# Side-chain replacements in an antibody Fv directed at a bacterial HPr domain

The site on this bacterial HPr domain-containing protein poses a mixed chemical problem. Nonpolar helical side chains lie among serines and charges of both signs, so a binder has to cover a greasy surface while accommodating polar groups that would otherwise face water.

Target sequence: MKTLVIKLDTINDVKNFVNIVSKYDFDMDLMSGRYAVDAKSIMGIFSLDLAKPIKMEIYSDDCPDLMSEIQPFVSEA

Starting antibody Fv: VH: QVQLVQSGAEVKKPGASVKVSCKASGYTFTRWTTHWVRQAPGQGLEWVGWINLKYSMPFYAQKFRGRVTMTRDTSISTAYMELSRLRSDDTAVYYCARFPYGPGKNEKWYWGRGTLVTVSS VL: QAVLTQPPSVSGAPGQRVTISCTGSSSNIKFAHGFHWYQQLPGTAPKLLIYGNNKRASGVPDRFSGSKSGTSASLAITGLQAEDEADYYCQSEDIFQIELVFGGGTQLTVL

In silico complex, binder last:
């Protein structure tokens, strides 16, 4: 399992993000505070507080293509 | 227990507006979204839209944009859907519903009993 | 606008296997969250049967199963029983339009 922090600033960011993560069969969750949603659900993502950093959990240890594609959304620490 | 209690049936004339209420209990109202789904007599389910209750941020199906308004009153845990410029083909049962979106949470989709809105001359 | 197409009706005898198809209308349809299936008995709100393509909701018998292939999904019911006579809806998300999309519904008759 990999974890990282992302930021989704615009509606287009959310659409692009969901389109990317949807290509993969392994599970991925987004969390904001105590709320968790399926990263592949656009309705779920819009139920989160998008103004805050979002924790992403990726249930795969080997996902280099995913990591490359989601770099634009990765939040600087 | 989760409960969604909707307002009573309405009869309206073409051109009028209707406002349906959905009072929630048994859960933290603002942690969830409220969806509105309608079903015309003998027809299938049609999504109208939803509202993020924490931020009062609605999303409407394209078909209803410009005619529907979704609001809420957090002090009484109540969501509202208002549909304007009613037509006879707006006759339907209007449901409110709460969706889970997380892993394993899809089993906890709760529905109101529906509100019949009849639009006739 | 994305459309999910289901056959208007299917039928089967008790004990038989039936399937209900659900086909997305275009390549714009994104079904990443997966397909969900609902059963609706007359005069009642829909009940979740299958979520995430193939996961059964709590209390749903294992004779109900779901699958997905590309932009198409299928609900299978084996050992068909009279109580299975109902309307069945598939549902997914249109990522492009940010909408829930329901299929048109399939009336299952048990003969």
């Amino acid at each position: 399992m990999k974890t990282l922090v992302i930021k989704l600033d615009t509606i287009n960011d959310v659409k692009n993000f969901v389109n990317i993560v949807s290509k993969y069969d392994f599970d991925m969750d987004l969390m904001s505070g105590r709320y968790a949603v399926d990263a592949k659900s656009i309705m779920g993502i819009f139920s989160l507080d998008l103004a805050k950093p979002i924790k992403m959990e990726i249930y795969s240890d080997d996902c280099p293509d995913l990591m490359s594609e989601i770099q634009p959304f990765v939040s600087e620490a | 227990q989760v409960q969604l209690v909707q307002s009573g049936a309405e009869v309206k004339k073409p051109g009028a507006s209707v406002k349906v209420s959905c009072k929630a209990s048994g859960y933290t109202f603002t942690r969830w979204t409220t969806h509105w789904v309608r079903q015309a007599p003998g027809q299938g389910l049609e999504w109208v839209g939803w509202i993020n209750l924490k931020y009062s941020m609605p999303f409407y199906a394209q078909k209803f944009r410009g005619r529907v308004t979704m609001t809420r009153d957090t002090s009484i845990s109540t969501a509202y859907m208002e549909l304007s410029r009613l037509r006879s083909d707006d006759t339907a049962v209007y449901y409110c519903a709460r969706f889970p979106y997380g892993p394993g949470k899809n089993e906890k989709w709760y529905w109101g009993r529906g509100t019949l809105v009849t639009v006739s001359s | 606008q994305a459309v999910l197409t289901q056959p208007p009706s299917v039928s089967g005898a008790p004990g038989q296997r039936v399937t209900i198809s659900c086909t997305g209308s275009s390549s714009n349809i994104k079904f990443a969250h997966g397909f969900h299936w609902y059963q609706q008995l007359p005069g009642t709100a829909p009940k979740l049967l299958i979520y995430g393509n193939n996961k059964r909701a709590s209390g749903v018998p294992d004779r109900f199963s779901g699958s997905k292939s590309g932009t198409s999904a299928s609900l299978a019911i084996t050992g068909l029983q009279a109580e299975d006579e109902a309307d069945y809806y598939c549902q997914s998300e249109d990522i492009f339009q940010i909408e829930l999309v329901f299929g048109g519904g399939t009336q299952l008759t048990v003969l």

Binder residues are marked HC (heavy chain) or LC (light chain) and numbered sequentially along each chain, not by an antibody scheme. Each trial modifies the current lead, the best design up to that point. All structures and outcomes are computed, and none is confirmed by experiment.

Trial 1. If LC I98L is made, the starting design is predicted to remain by far the better binder. In CDR-L3, LC I98 rests against target K15, M43 and F46. The leucine variant cannot be placed reliably on the target, so its contacts are unknown. Because the two side chains are isomers, the loss suggests a sensitivity to where the chain branches. Isoleucine stays.

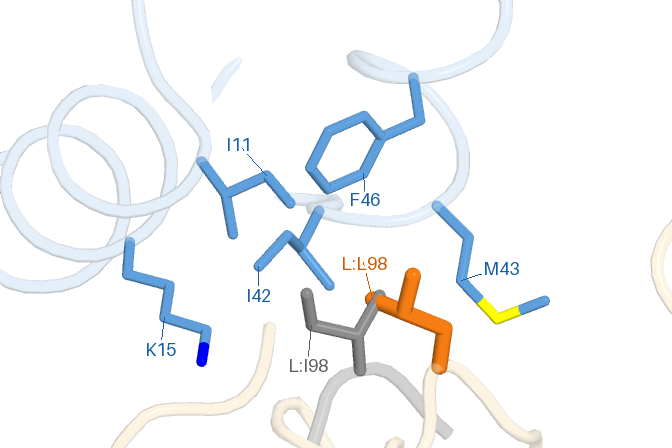
LC I98L beside target K15, I42, M43 and F46, with the old side chain in gray, the new one in orange and target residues in blue. Each close-up shows one of several predicted models, with close polar atoms joined by dashes; the text counts only contacts that most of the models share.

Trial 2. Against the target, LC E93Y makes for a much worse predicted binder. This CDR-L3 glutamate lies along target S41, I42 and M43, hydrogen bonding to S41 and the I42 backbone. The tyrosine variant yields no trustworthy bound structure. A carboxylate suits the exposed backbone amides at the start of a helix, and a bulky phenol probably cannot take over that role. The replacement is dropped.

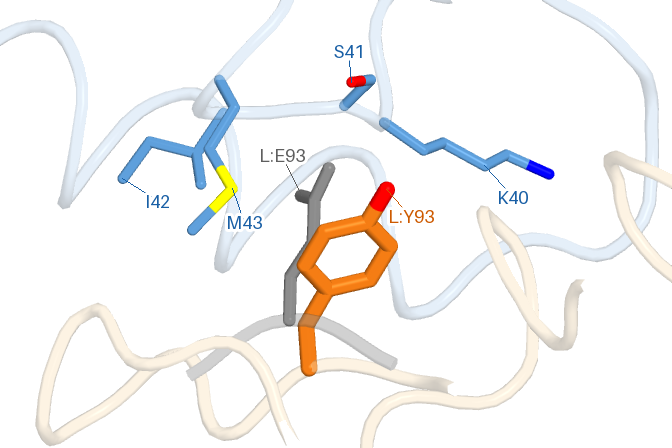
LC E93Y with target K40, S41, I42 and M43.

Trial 3. In the HC R31D variant, predicted recognition of the target is better. The original CDR-H1 arginine touches target R34 and Y35, bringing two positive charges together. Aspartate instead forms a salt bridge with target R34, and turning repulsion into attraction is the likely source of the gain. A second salt bridge appears between LC K55 and target D27. This variant becomes the current lead.

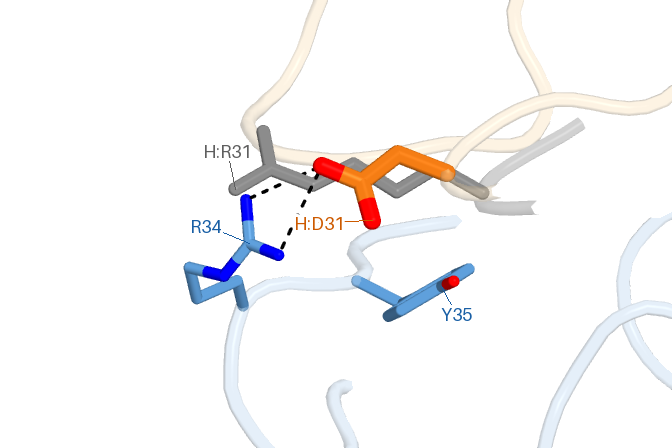
HC R31D with target R34 and Y35.

Trial 4. According to the prediction, LC I98L, now tried alongside HC D31, makes the binder worse at holding the target. Leucine keeps the contact with target K15 but trades M43 and F46 for I42. HC N52 gains a hydrogen bond to the target F46 backbone, which does not make up the difference. Losses in two backgrounds suggest that the β-branched shape of isoleucine fits better here, and it is retained.

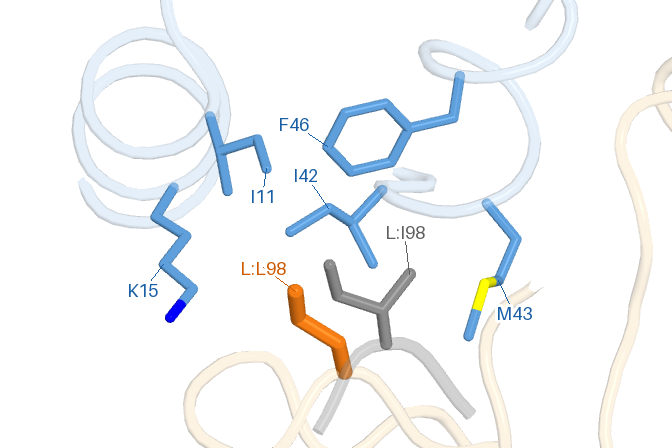
LC I98L with target I11, K15, I42, M43 and F46.

Trial 5. HC F99H, compared with the current lead, is predicted to roughly preserve affinity. The CDR-H3 phenylalanine has no persistent target contact, and histidine only grazes target M43. Elsewhere, HC Y101 exchanges target M43 for S41, while hydrogen bonds form from HC D31 to target Y35 and from HC N52 to the target F46 backbone. These shifts bring no net benefit, and the replacement is not kept.

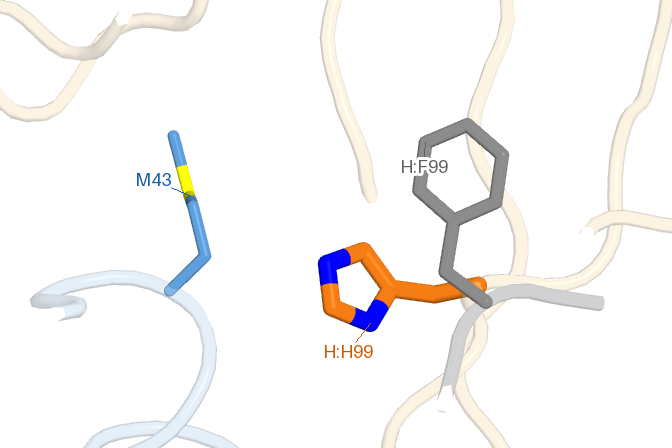
HC F99H with target M43.

Trial 6. If HC P100V is made, the current lead is expected to be about matched as a binder. Neither side chain engages the target consistently from this CDR-H3 position, which may explain the tolerance. The HC D31 and HC N52 hydrogen bonds of trial 5 recur, and HC K105 takes over from LC K55 as the salt-bridge partner of target D27. Proline stays.

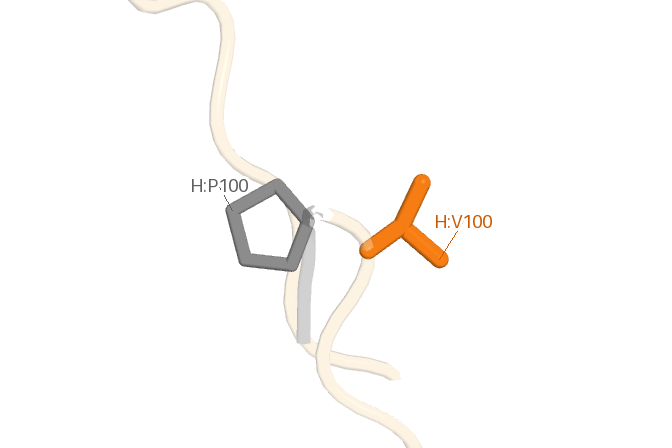
HC P100V, with no target residue near enough to be drawn.

Trial 7. LC H33Y makes for an essentially unchanged binder in the prediction. This CDR-L1 histidine contacts target D38, K40 and S41 in the starting design, but in the current lead it only brushes target S22. Tyrosine lies against all three earlier partners, with a hydrogen bond between its backbone and that of target K40. The contacts do not explain why no gain follows. The current lead stands.

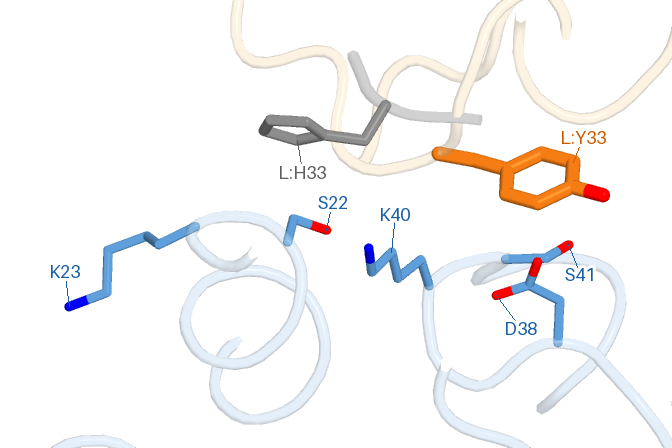
LC H33Y with target S22, D38, K40 and S41.

Trial 8. In the LC K55R variant, modelled recognition of the target is intact. The CDR-L2 lysine forms a salt bridge with target D27, whereas arginine scarcely reaches it. The HC D31 and HC N52 hydrogen bonds of trial 5 appear again. They may compensate, or the salt bridge may contribute little, as is common for ion pairs exposed to water. Lysine is retained.

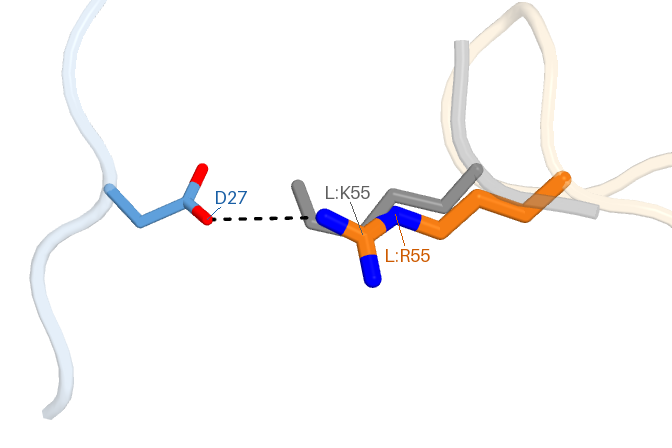
LC K55R with target D27.

Trial 9. According to the prediction, LC E99L makes the binder worse at holding the target. Both glutamate and leucine make only marginal contact with target M43 from this CDR-L3 position, so the contacts leave the loss unexplained. An effect on loop shape or local charge is possible. The replacement is discarded.

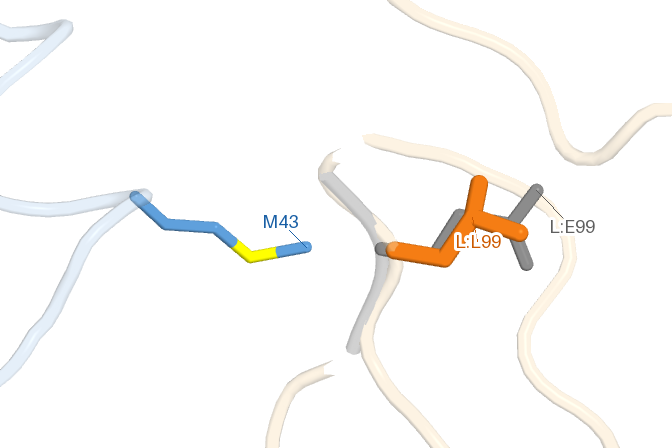
LC E99L with target M43.

Trial 10. HC W50L is predicted to leave affinity close to that of the current lead. The CDR-H2 tryptophan spans target M43, F46 and S47, while the smaller leucine covers only M43. HC N52 gains its hydrogen bond to the target F46 backbone, and HC K105 meets target A36. Nonpolar contact with target M43 may suffice at this position, or the new contacts may offset the missing ring. Tryptophan stays.

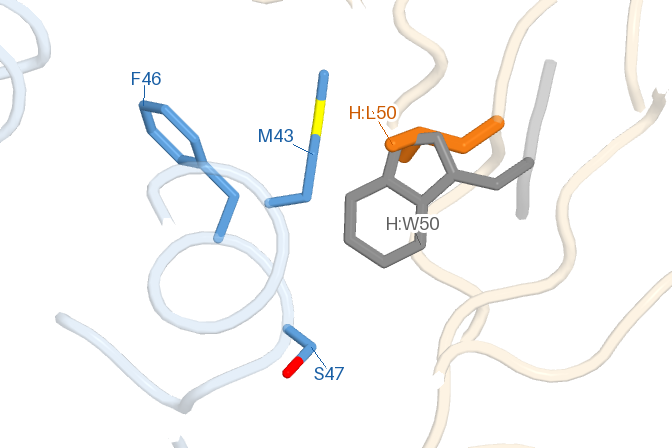
HC W50L with target M43, F46 and S47.

Trial 11. If LC G34Y is made, the current lead is predicted to be outperformed. Glycine at this CDR-L1 position has no lasting target contact, whereas tyrosine settles against target D38, K40 and S41 and hydrogen bonds to D38. HC D31 also bonds to target Y35, and HC Y101 extends to target S47. The ring plausibly fills space that glycine leaves empty. Since LC Y33 reaches the same three residues without benefit, the position from which the ring approaches seems to matter. This variant becomes the current lead.

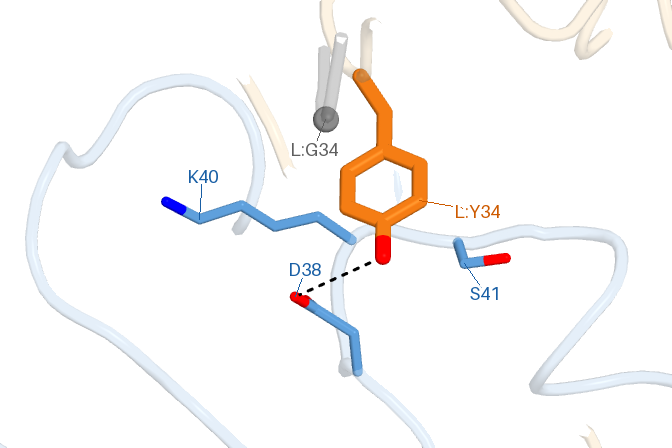
LC G34Y with target D38, K40 and S41.

Trial 12. Against the target, HC Y101L makes for a worse predicted binder. The CDR-H3 tyrosine covers target M43, G44 and S47, but leucine only skims target V37 and G44. HC P103 also loses contact with target Y35, and LC Y34 loses its hydrogen bond to target D38. A broad ring probably suits the shallow surface around a helical glycine better than a shorter, branched chain does. Tyrosine is kept.

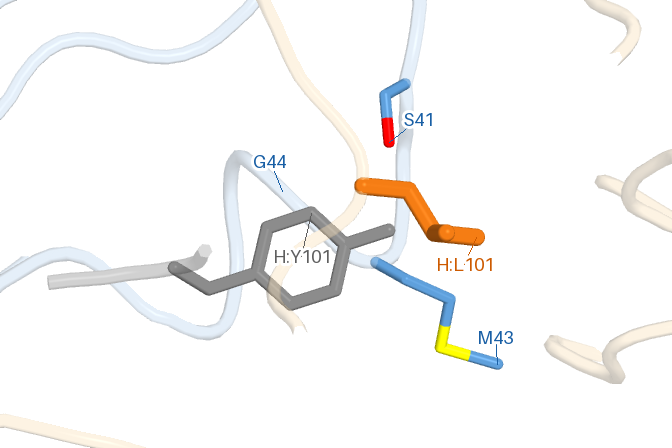
HC Y101L with target S41, M43 and G44, the old binder superimposed on the new pose.

Trial 13. In the LC L100V variant, computed recognition of the target is about the same. Both side chains contact target M43 from CDR-L3, so the smaller one appears adequate. The hydrogen bond from LC Y34 to target D38 disappears without evident cost, which suggests that this bond alone does not account for trial 11. The replacement is not carried forward.

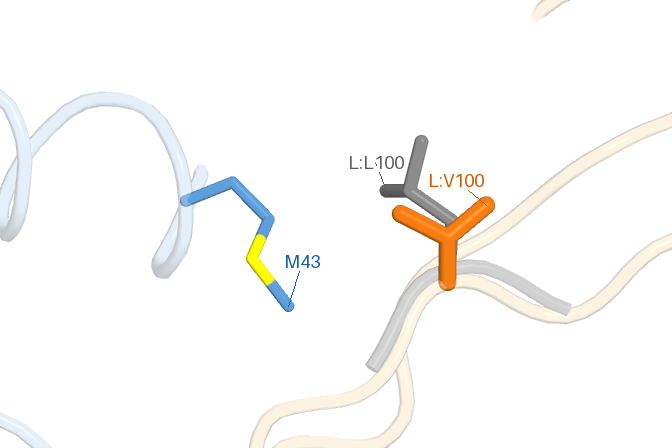
LC L100V with target M43.

Trial 14. According to the prediction, HC K105T weakens the binder's hold on the target. The CDR-H3 lysine forms a salt bridge with target D29, while the short, neutral threonine makes only a glancing contact with target A36. HC P103 comes away from target R34 and Y35, and HC Y101 from target S47. New contacts from HC W32 to target Y35 and HC T33 to target S47 do not compensate. The ion pair may help hold CDR-H3 in place, and lysine stays.

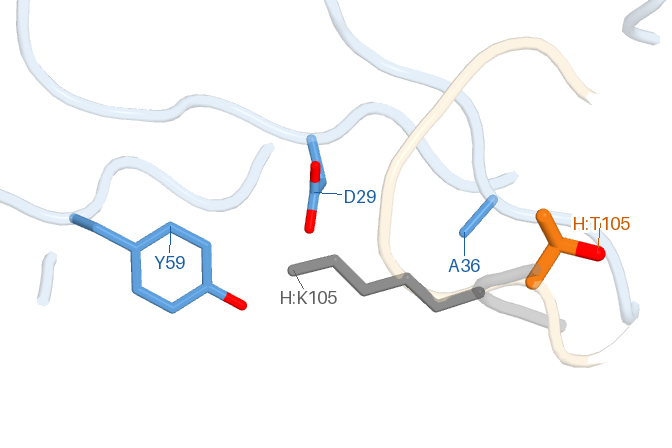
HC K105T with target D29, A36 and Y59.

Trial 15. LC I95E, compared with the current lead, is predicted to reduce affinity sharply. This CDR-L3 isoleucine sits among target K15, V18 and I42, and glutamate retains only the I42 contact. It forms no salt bridge with target K15, so the likely cost is lost packing together with an unpaired charge on a largely nonpolar patch. HC N52 gains a hydrogen bond to the target S47 backbone, but this does not offset the loss. The replacement is rejected.

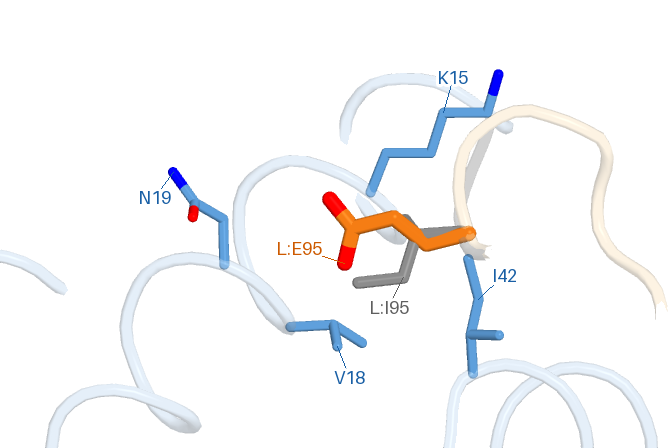
LC I95E with target K15, V18, N19 and I42.

The best design overall carries HC R31D and LC G34Y. It is predicted to bind far better than the starting design, with moderate confidence in the modelled interface.

Final sequence: VH: QVQLVQSGAEVKKPGASVKVSCKASGYTFTDWTTHWVRQAPGQGLEWVGWINLKYSMPFYAQKFRGRVTMTRDTSISTAYMELSRLRSDDTAVYYCARFPYGPGKNEKWYWGRGTLVTVSS VL: QAVLTQPPSVSGAPGQRVTISCTGSSSNIKFAHYFHWYQQLPGTAPKLLIYGNNKRASGVPDRFSGSKSGTSASLAITGLQAEDEADYYCQSEDIFQIELVFGGGTQLTVL

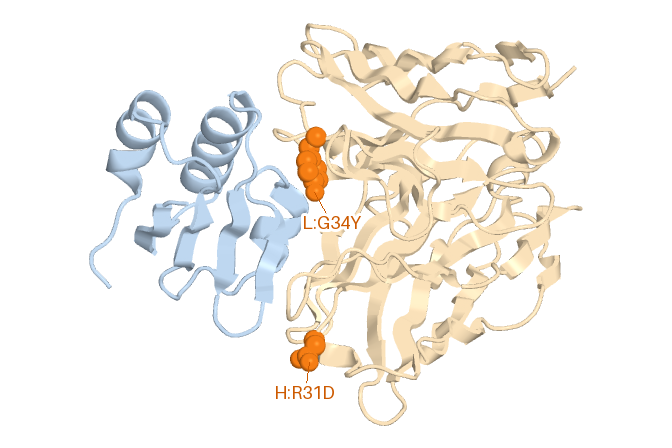
The whole final complex, with the target in pale blue, the binder in pale orange and the side chains from HC R31D and LC G34Y as orange spheres.

For this target, the predictions favor closely fitted nonpolar side chains over the helices. LC I95 covers target V18 and I42, LC I98 lies against target K15 and F46, and the aromatic HC Y101 spans target M43, G44 and S47. HC W50 and LC L100 also contact target M43, but each tolerates the smaller nonpolar residue tried.

Around this patch, the predictions favor complementary polar groups: an acid at HC 31 facing target R34, a lysine at HC 105 facing target D29, a glutamate at LC 93 bonding to target S41 and the I42 backbone, and a tyrosine at LC 34 over target D38, K40 and S41. They disfavor a positive charge beside target R34, an acid at LC 95, a bulky ring at LC 93 and a short neutral residue at HC 105. Leucine is also best avoided at LC 98, LC 99 and HC 101, where hydrophobicity alone does not sustain predicted binding.